The target was a DUF2171 domain-containing protein: MTQTSQIREHMEVKGSDGGHVGRVDHVLGNEIELAKMDIAGGFKHHLIPLSWVDHVDEHVHLNVSKDDAKAQWREKH

The starting binder was an antibody Fv with a heavy chain (HC) and a light chain (LC): VH: QVQLVQSGAEVKKPGASVKVSCKASGYDLTYNAIHWVRQAPGQGLEWMGRIFLLTGDTKYAPRLQDRVTMTRDTSTSTVYMELSSLRSEDTAVYYCARTDVGHIPAYWGQGTTVTVSS VL: DVVMTQSPLSLPVTLGQPASISCKSSQSLQYSSGYYNLHWFQQRPGQSPRRLIYKASNLDSGVPDRFSGSGSGTDFTLKISRVEAEDVGVYYCMQYFSSPPTFGQGTRLEIK

The two are predicted to dock like this:
């Protein structure tokens, strides 16, 4: 069993500092698609690479802080 | 493989600025940061900041944020660190370091000696 | 800033004997149950730093298995089971749990 098979829709994605990054929508190839933000400022999915995943328990934990994740994530168009 | 090649040694007077380059080659750099770390003679390592090559996003050490600027040129895969208002205590070896997966510094350049003297 | 304190600062060791270096942080480096954002670097004389261990206990590729890391919370240890001549240098712990990343002051390992 790989780490990827443990990642499920709606799981919280947390940075290495415990900060909230987003929630899983889909796993697509080598990326996680995060659910859209529900408040003003845009309705966009963001993509983060699976290589940022440090480990998975009830949450998806990243190797990078919340702020570094948001500084590098991509928008899905 | 992954290589980081830095510009050559610099000698500067107090009050001047220095700009050190770091050229990265090898692997895909899409999500990797370049960190700058300095080491004064006989001293330990001090983190100065980091820049993401593709986005240009920067974060600086609070002690240095008023004097340090990091930039990049994506066409040459080169990052630059500029330190202004130099003082004698800025005499150090300046290293660039690239993260691997997980954004932890892994691959280090050869270092650039900057000497600040009157 | 998270303060990283290493001990000892100077570590003379007889060739072939074990060595142990302590690193203590001013706050917990735990980012998940059993997971710590603490890393170890080696700097041989005249060389750039080299990563040895990441996330407290994971041995980097190409690092001899005589090196190991352990610890939890605020207390971490780097061990060398049998010191060899090439192990001479300065060892640094580093945290990247909280920005800015910070290093310990270093431990100089020498053969006596």

Numbering is sequential along each chain, and residues without a chain label belong to the target. Nothing was measured at the bench; all structures and effects on binding were computed predictions.

The site had two parts. The HC mainly faced the helical residues Trp52, Asp68, Ala71 and Gln72, with HC Arg50 salt-bridged to Asp68. The LC faced the strand residues Asp54, His55 and His61, and loops carrying Ser16, Asp17 and Asn63. Each mutant was built on and compared with the reference, the best design so far.

The first mutant combined HC F52H/LC Y31N. HC Phe52 had packed against Asp68, Ala71 and Gln72, while LC Tyr31 had rested on Ser16 and His55 and hydrogen-bonded to Asp54. In the prediction, the pair seemed to hurt binding and was dropped. No reliable pose emerged. Both swaps shrank aromatic side chains, so lost packing was a plausible cause.

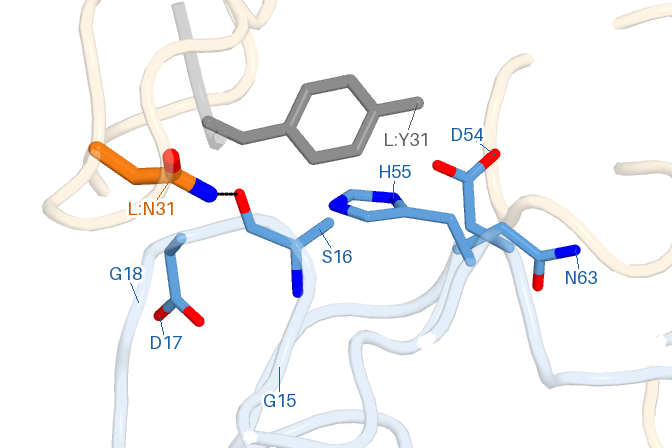
LC Y31N near Ser16, Asp54 and His55, with the old side chain gray, the new one orange and target residues blue. Dashes in these pictures mark polar contacts in a single prediction; the discussion ignores those that don't recur across predictions.

Next came HC Y31L/HC F52V/LC S32R. HC Tyr31 had lain against Pro49 and Trp52, HC Phe52 against the helix, and LC Ser32 had hydrogen-bonded to His55 and Asp57. This mutant was a worse predicted binder than the reference. Its placement was uncertain, but arginine may have crowded the serine's space, or the missing rings may have cost packing.

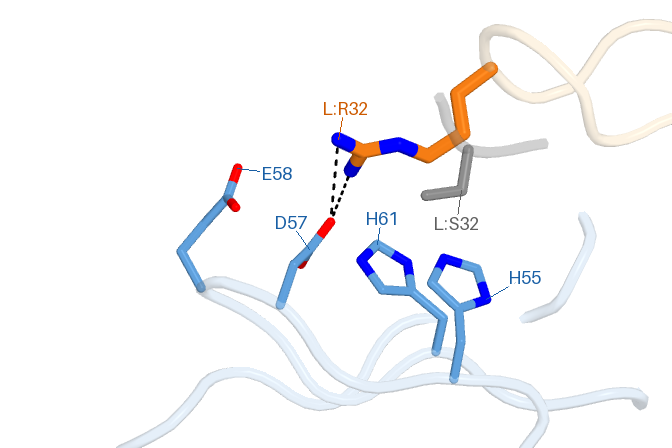
LC S32R with the target's His55, Asp57, Glu58 and His61.

HC Y31H/LC S32N/LC K55V changed the same tyrosine and serine, plus LC Lys55, which had formed a salt bridge with Asp54 and a hydrogen bond with Asn63. Together the swaps weakened modelled binding. The new contacts could not be established. Valine cannot form a salt bridge, a likely cost, though its effect was not isolated.

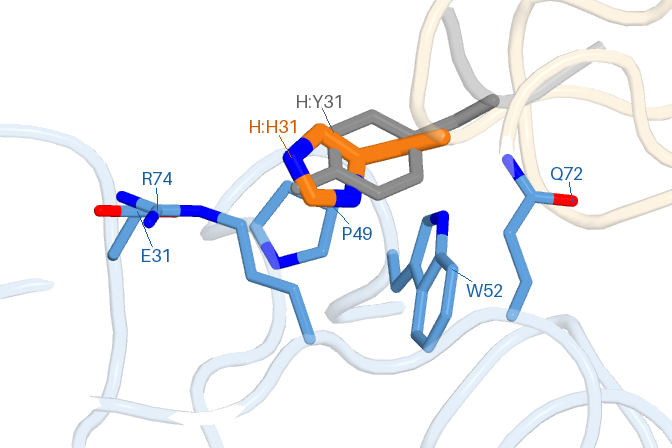
HC Y31H among Pro49, Trp52 and Gln72.

HC D57G removed a side chain that had packed against Ala71. Introducing it decreased predicted affinity and left no dependable pose. Glycine may have given up useful contact or made the binder's loop too flexible.

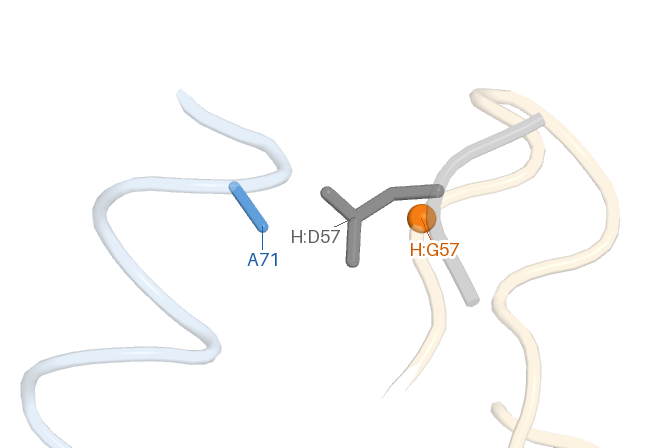
HC D57G beside Ala71.

HC T30L replaced a threonine that had only grazed Gln72. Computed affinity came out about flat, so the starting design remained the reference. HC Leu30 made a backbone hydrogen bond to Gln72, but its larger side chain apparently added little.

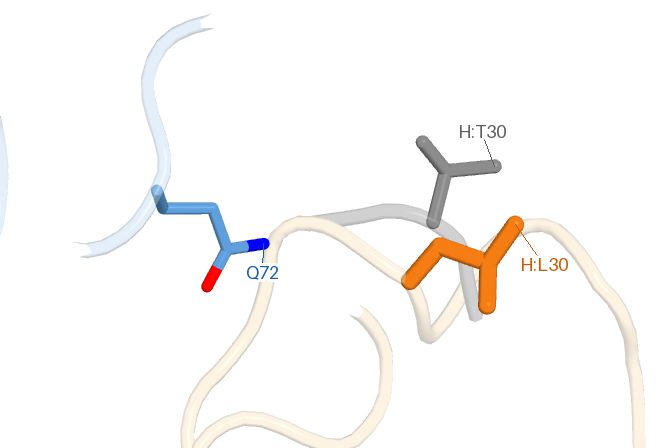
HC T30L beside Gln72.

In HC H103F/LC F97H, the old histidine had contacted Val64 and the old phenylalanine Asp17. For this mutant, predicted affinity held roughly steady, and neither swap was kept. HC Phe103 reached Trp52, Val64, Asp68 and Gln72, and HC Thr30 and HC Tyr31 gained hydrogen bonds, but LC His97 merely brushed Ser16. Gains on one chain may have offset losses on the other.

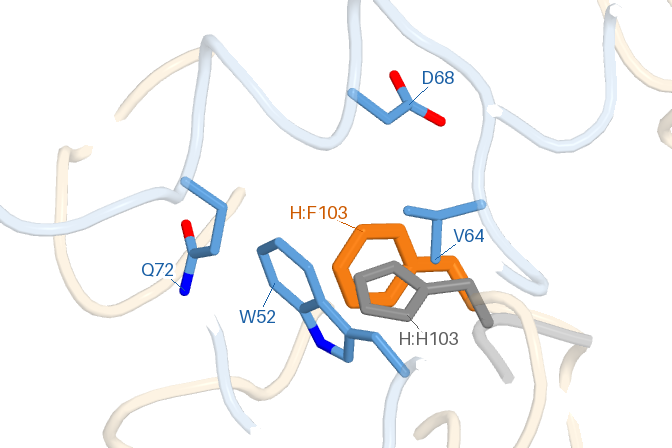
HC H103F among Trp52, Val64, Asp68 and Gln72.

LC Y31W enlarged the ring that had sat on Ser16 and His55 and hydrogen-bonded to Asp54. The swap appeared to help predicted binding, and this mutant became the reference. LC Trp31 packed against all three residues without that hydrogen bond, suggesting that broad aromatic surface mattered more here than the tyrosine hydroxyl.

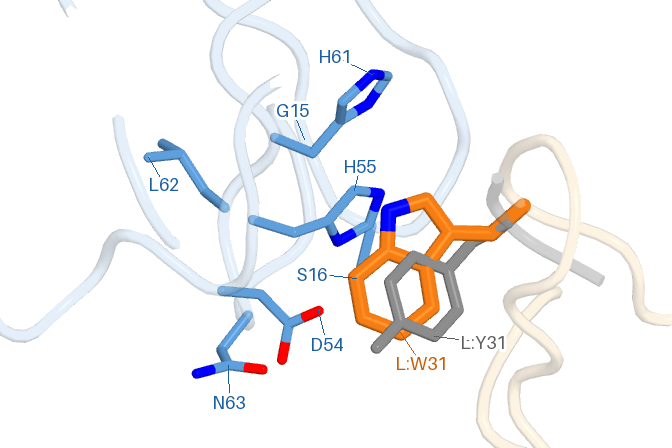
LC Y31W with Ser16, Asp54, His55 and their neighbours.

HC F52L/HC V101N altered the phenylalanine on Asp68, Ala71 and Gln72 and a valine with a backbone hydrogen bond to Asn63. The mutant was predicted to be a far better binder than the reference and replaced it. HC Leu52 still met Asp68 and Gln72, and HC Asn101 kept the backbone bond. HC Leu54 now packed against Gln72 and LC Trp31 bonded to the backbone of Gly15 and Ser16, while LC Tyr96 lost its bond to Asp68. The whole interface may have settled more snugly, though neither swap could be credited alone.

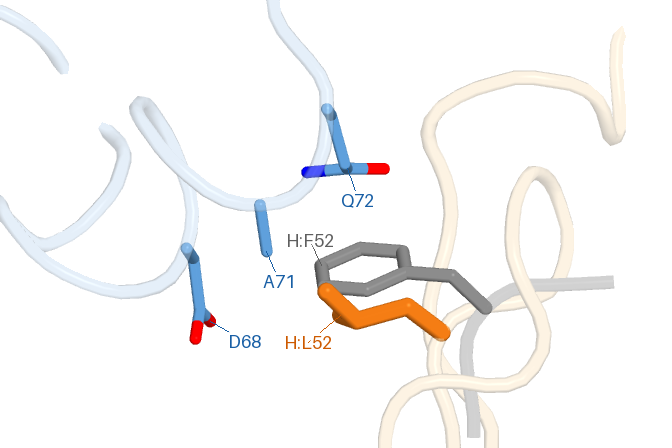
HC F52L against Asp68, Ala71 and Gln72.

LC N37S shortened an asparagine that had hydrogen-bonded to the backbone of Ser16. This single swap greatly weakened predicted binding and was discarded. The complex could not be modelled with confidence; serine was probably too short to stand in for the amide.

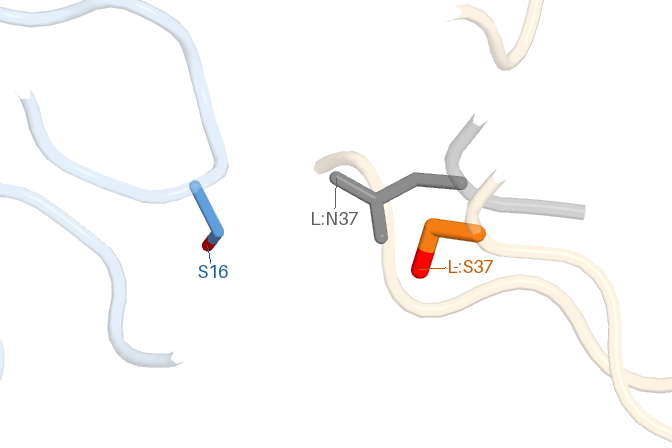
LC N37S beside Ser16.

LC Y35R/LC N37Q changed that same asparagine and a tyrosine that had leaned on His55. Introducing the pair increased computed affinity, and both were carried forward. LC Arg35 stayed on His55 and added a salt bridge to Asp54, while LC Gln37 preserved the bond to Ser16. The charge pairing may have outweighed contacts lost by LC Trp31 and LC Ser32, although glutamine could also have contributed.

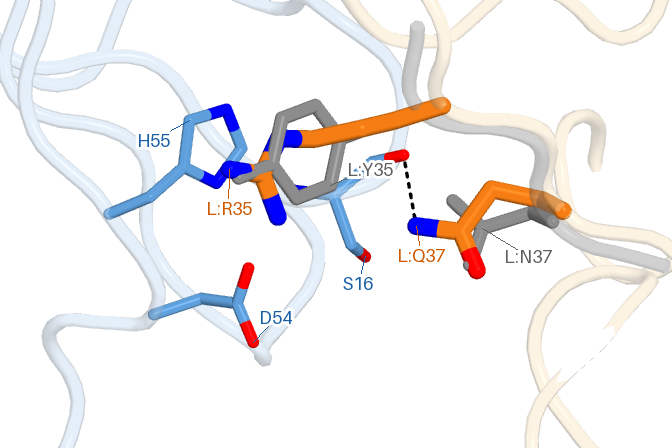
LC Y35R/LC N37Q with Ser16, Asp54 and His55.

HC N101P/HC G102T/HC A106D reworked the third HC binding loop. HC Asn101 had made the backbone bond to Asn63, HC Gly102 had skimmed that residue, and HC Ala106 had lacked a lasting contact. Predicted affinity registered as about level, and the reference stayed. The contacts were essentially unchanged, suggesting that these side chains did little directly against the target.

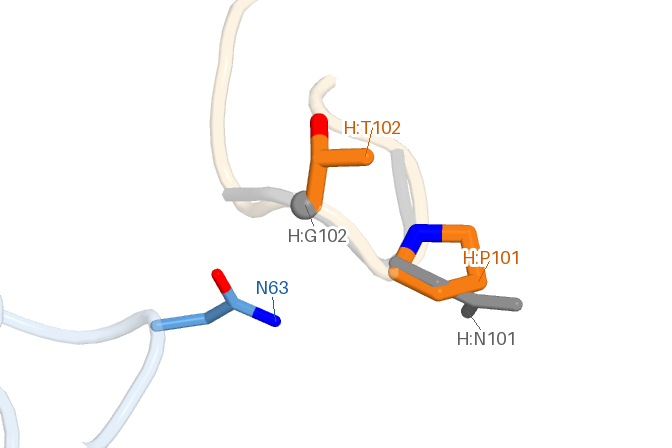
HC N101P/HC G102T beside Asn63.

HC D57L/LC W31Y/LC K55Y replaced the aspartate on Ala71, the tryptophan spanning Ser16 and the strands, and the lysine paired with Asp54. For this mutant, expected affinity declined sharply. No trustworthy pose was found. Undoing the favourable tryptophan and removing a salt bridge were both plausible causes, and the leucine's share was unknown.

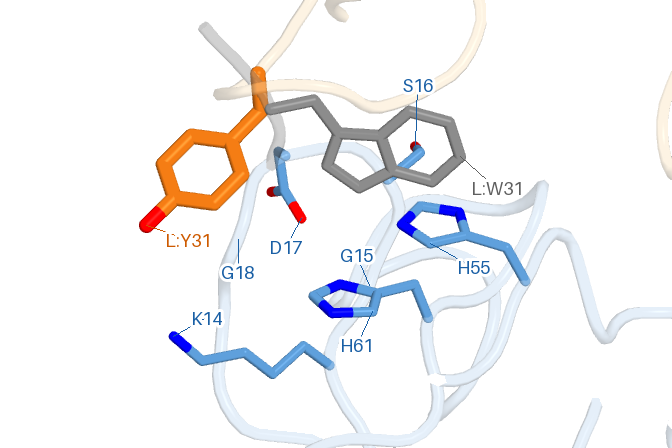
LC W31Y near Gly15, Ser16, His55 and His61.

HC L54N/HC N101P exchanged the leucine packed against Gln72 and the asparagine with the backbone bond to Asn63. The pair seemed to hurt predicted binding badly. HC Asn54 still touched Gln72 and even hydrogen-bonded to it, but HC Pro101 only brushed Asn63 and Val64. Proline had kept the backbone bond in the earlier triple mutant, so its effect may have depended on its neighbours, or burying a polar amide in place of leucine may have been costly.

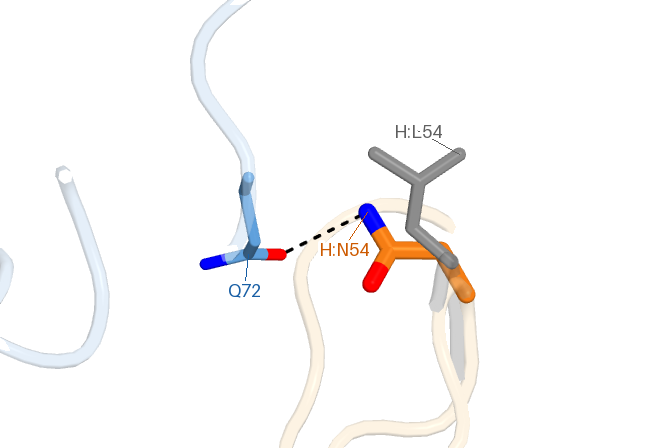
HC L54N beside Gln72.

In HC L29F/HC G102T/LC F97K, the leucine had made no stable target contact, the glycine had grazed Asn63, and the phenylalanine had rested on Asp17. The mutant was a better modelled binder and became the reference. Each new residue behaved much like the old one. Elsewhere, HC Thr55 met Gln72, LC Ser32 regained His61 and LC Arg35 hydrogen-bonded to His55, while LC Trp31 lost its bond to Gly15. Lysine plausibly suited the acidic Asp17, but no salt bridge appeared and the swap was not tested alone.

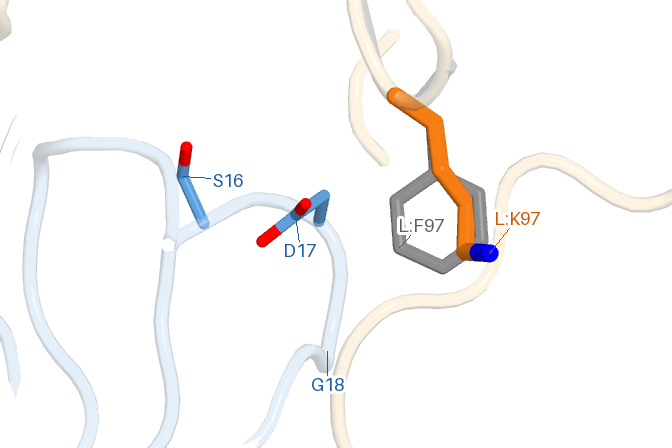
LC F97K with Ser16, Asp17 and Gly18.

LC W31S/LC Q37H replaced the tryptophan covering Ser16, Asp54, His55, His61 and Leu62, and the glutamine bonded to the Ser16 backbone. These swaps severely weakened computed binding. Both new residues made only glancing contact with Ser16, and LC Ser32 lost its bond to His55 and its packing on His61. LC Ser33 picked up His61, apparently too little to replace the ring and the amide.

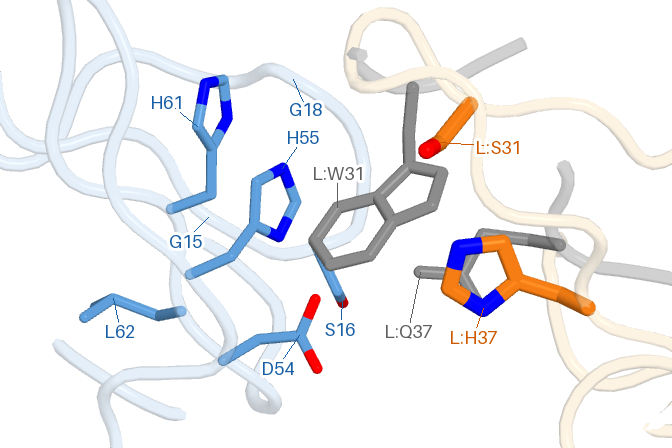
LC W31S/LC Q37H with Ser16, Asp54, His55, His61 and Leu62.

HC H103G/LC S33N/LC Q37N changed a histidine lying on Asn63 and Val64, a serine without a steady partner, and the glutamine at Ser16. Introducing them lowered predicted affinity. LC Asn37 kept the Ser16 bond and LC Asn33 remained unengaged, but HC Gly103 scarcely reached Asn63. LC Trp31 also lost His61, and LC Lys55 its bond to Asn63. Removing the histidine's packing was the likeliest cause, though not a proven one.

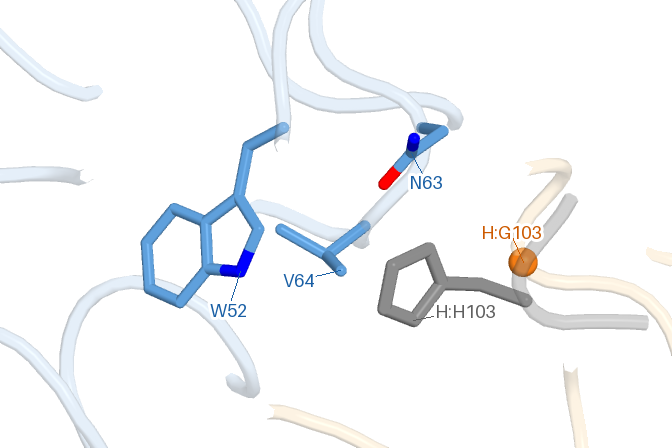
HC H103G near Trp52, Asn63 and Val64.

The best design carried HC L29F/F52L/V101N/G102T and LC Y31W/Y35R/N37Q/F97K. Its interface was confidently modelled, and it was predicted to bind far better than the starting antibody.

Its sequence was: VH: QVQLVQSGAEVKKPGASVKVSCKASGYDFTYNAIHWVRQAPGQGLEWMGRILLLTGDTKYAPRLQDRVTMTRDTSTSTVYMELSSLRSEDTAVYYCARTDNTHIPAYWGQGTTVTVSS VL: DVVMTQSPLSLPVTLGQPASISCKSSQSLQWSSGRYQLHWFQQRPGQSPRRLIYKASNLDSGVPDRFSGSGSGTDFTLKISRVEAEDVGVYYCMQYKSSPPTFGQGTRLEIK

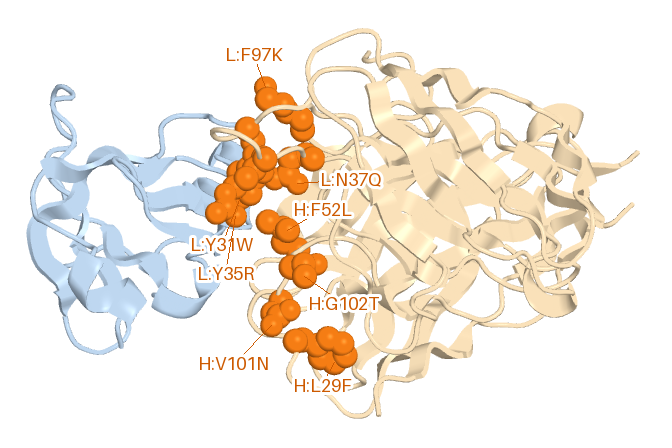
The final complex, with the target pale blue, the binder pale orange and side chains that differ from the start as orange spheres.

On the LC, the predictions favoured a large aromatic at position 31, with tryptophan spanning Ser16 and the strands, and an amide at 37, asparagine or glutamine, to reach the Ser16 backbone. These two positions had the clearest support from single swaps. Evidence from combined swaps also favoured positive side chains facing this acidic surface: LC Lys55 at Asp54, LC Arg35 on neighbouring His55, and LC Lys97 at Asp17. The small LC Ser32 was retained between His55 and His61.

On the HC, the preferred model placed leucines at 52 and 54 against Gln72, HC Tyr31 on Pro49 and Trp52, and HC Asp57 on Ala71. HC Arg50 and HC Lys59 formed salt bridges to Asp68 and Asp67, though neither was varied. A backbone hydrogen bond at HC 101 and a ring at HC 103 held the loop at Asn63 and Val64.

The predictions argued against cutting contact residues down to glycine or serine and, less directly, against removing the charge of LC Lys55. Extra hydrogen bonds alone did not guarantee better predicted binding.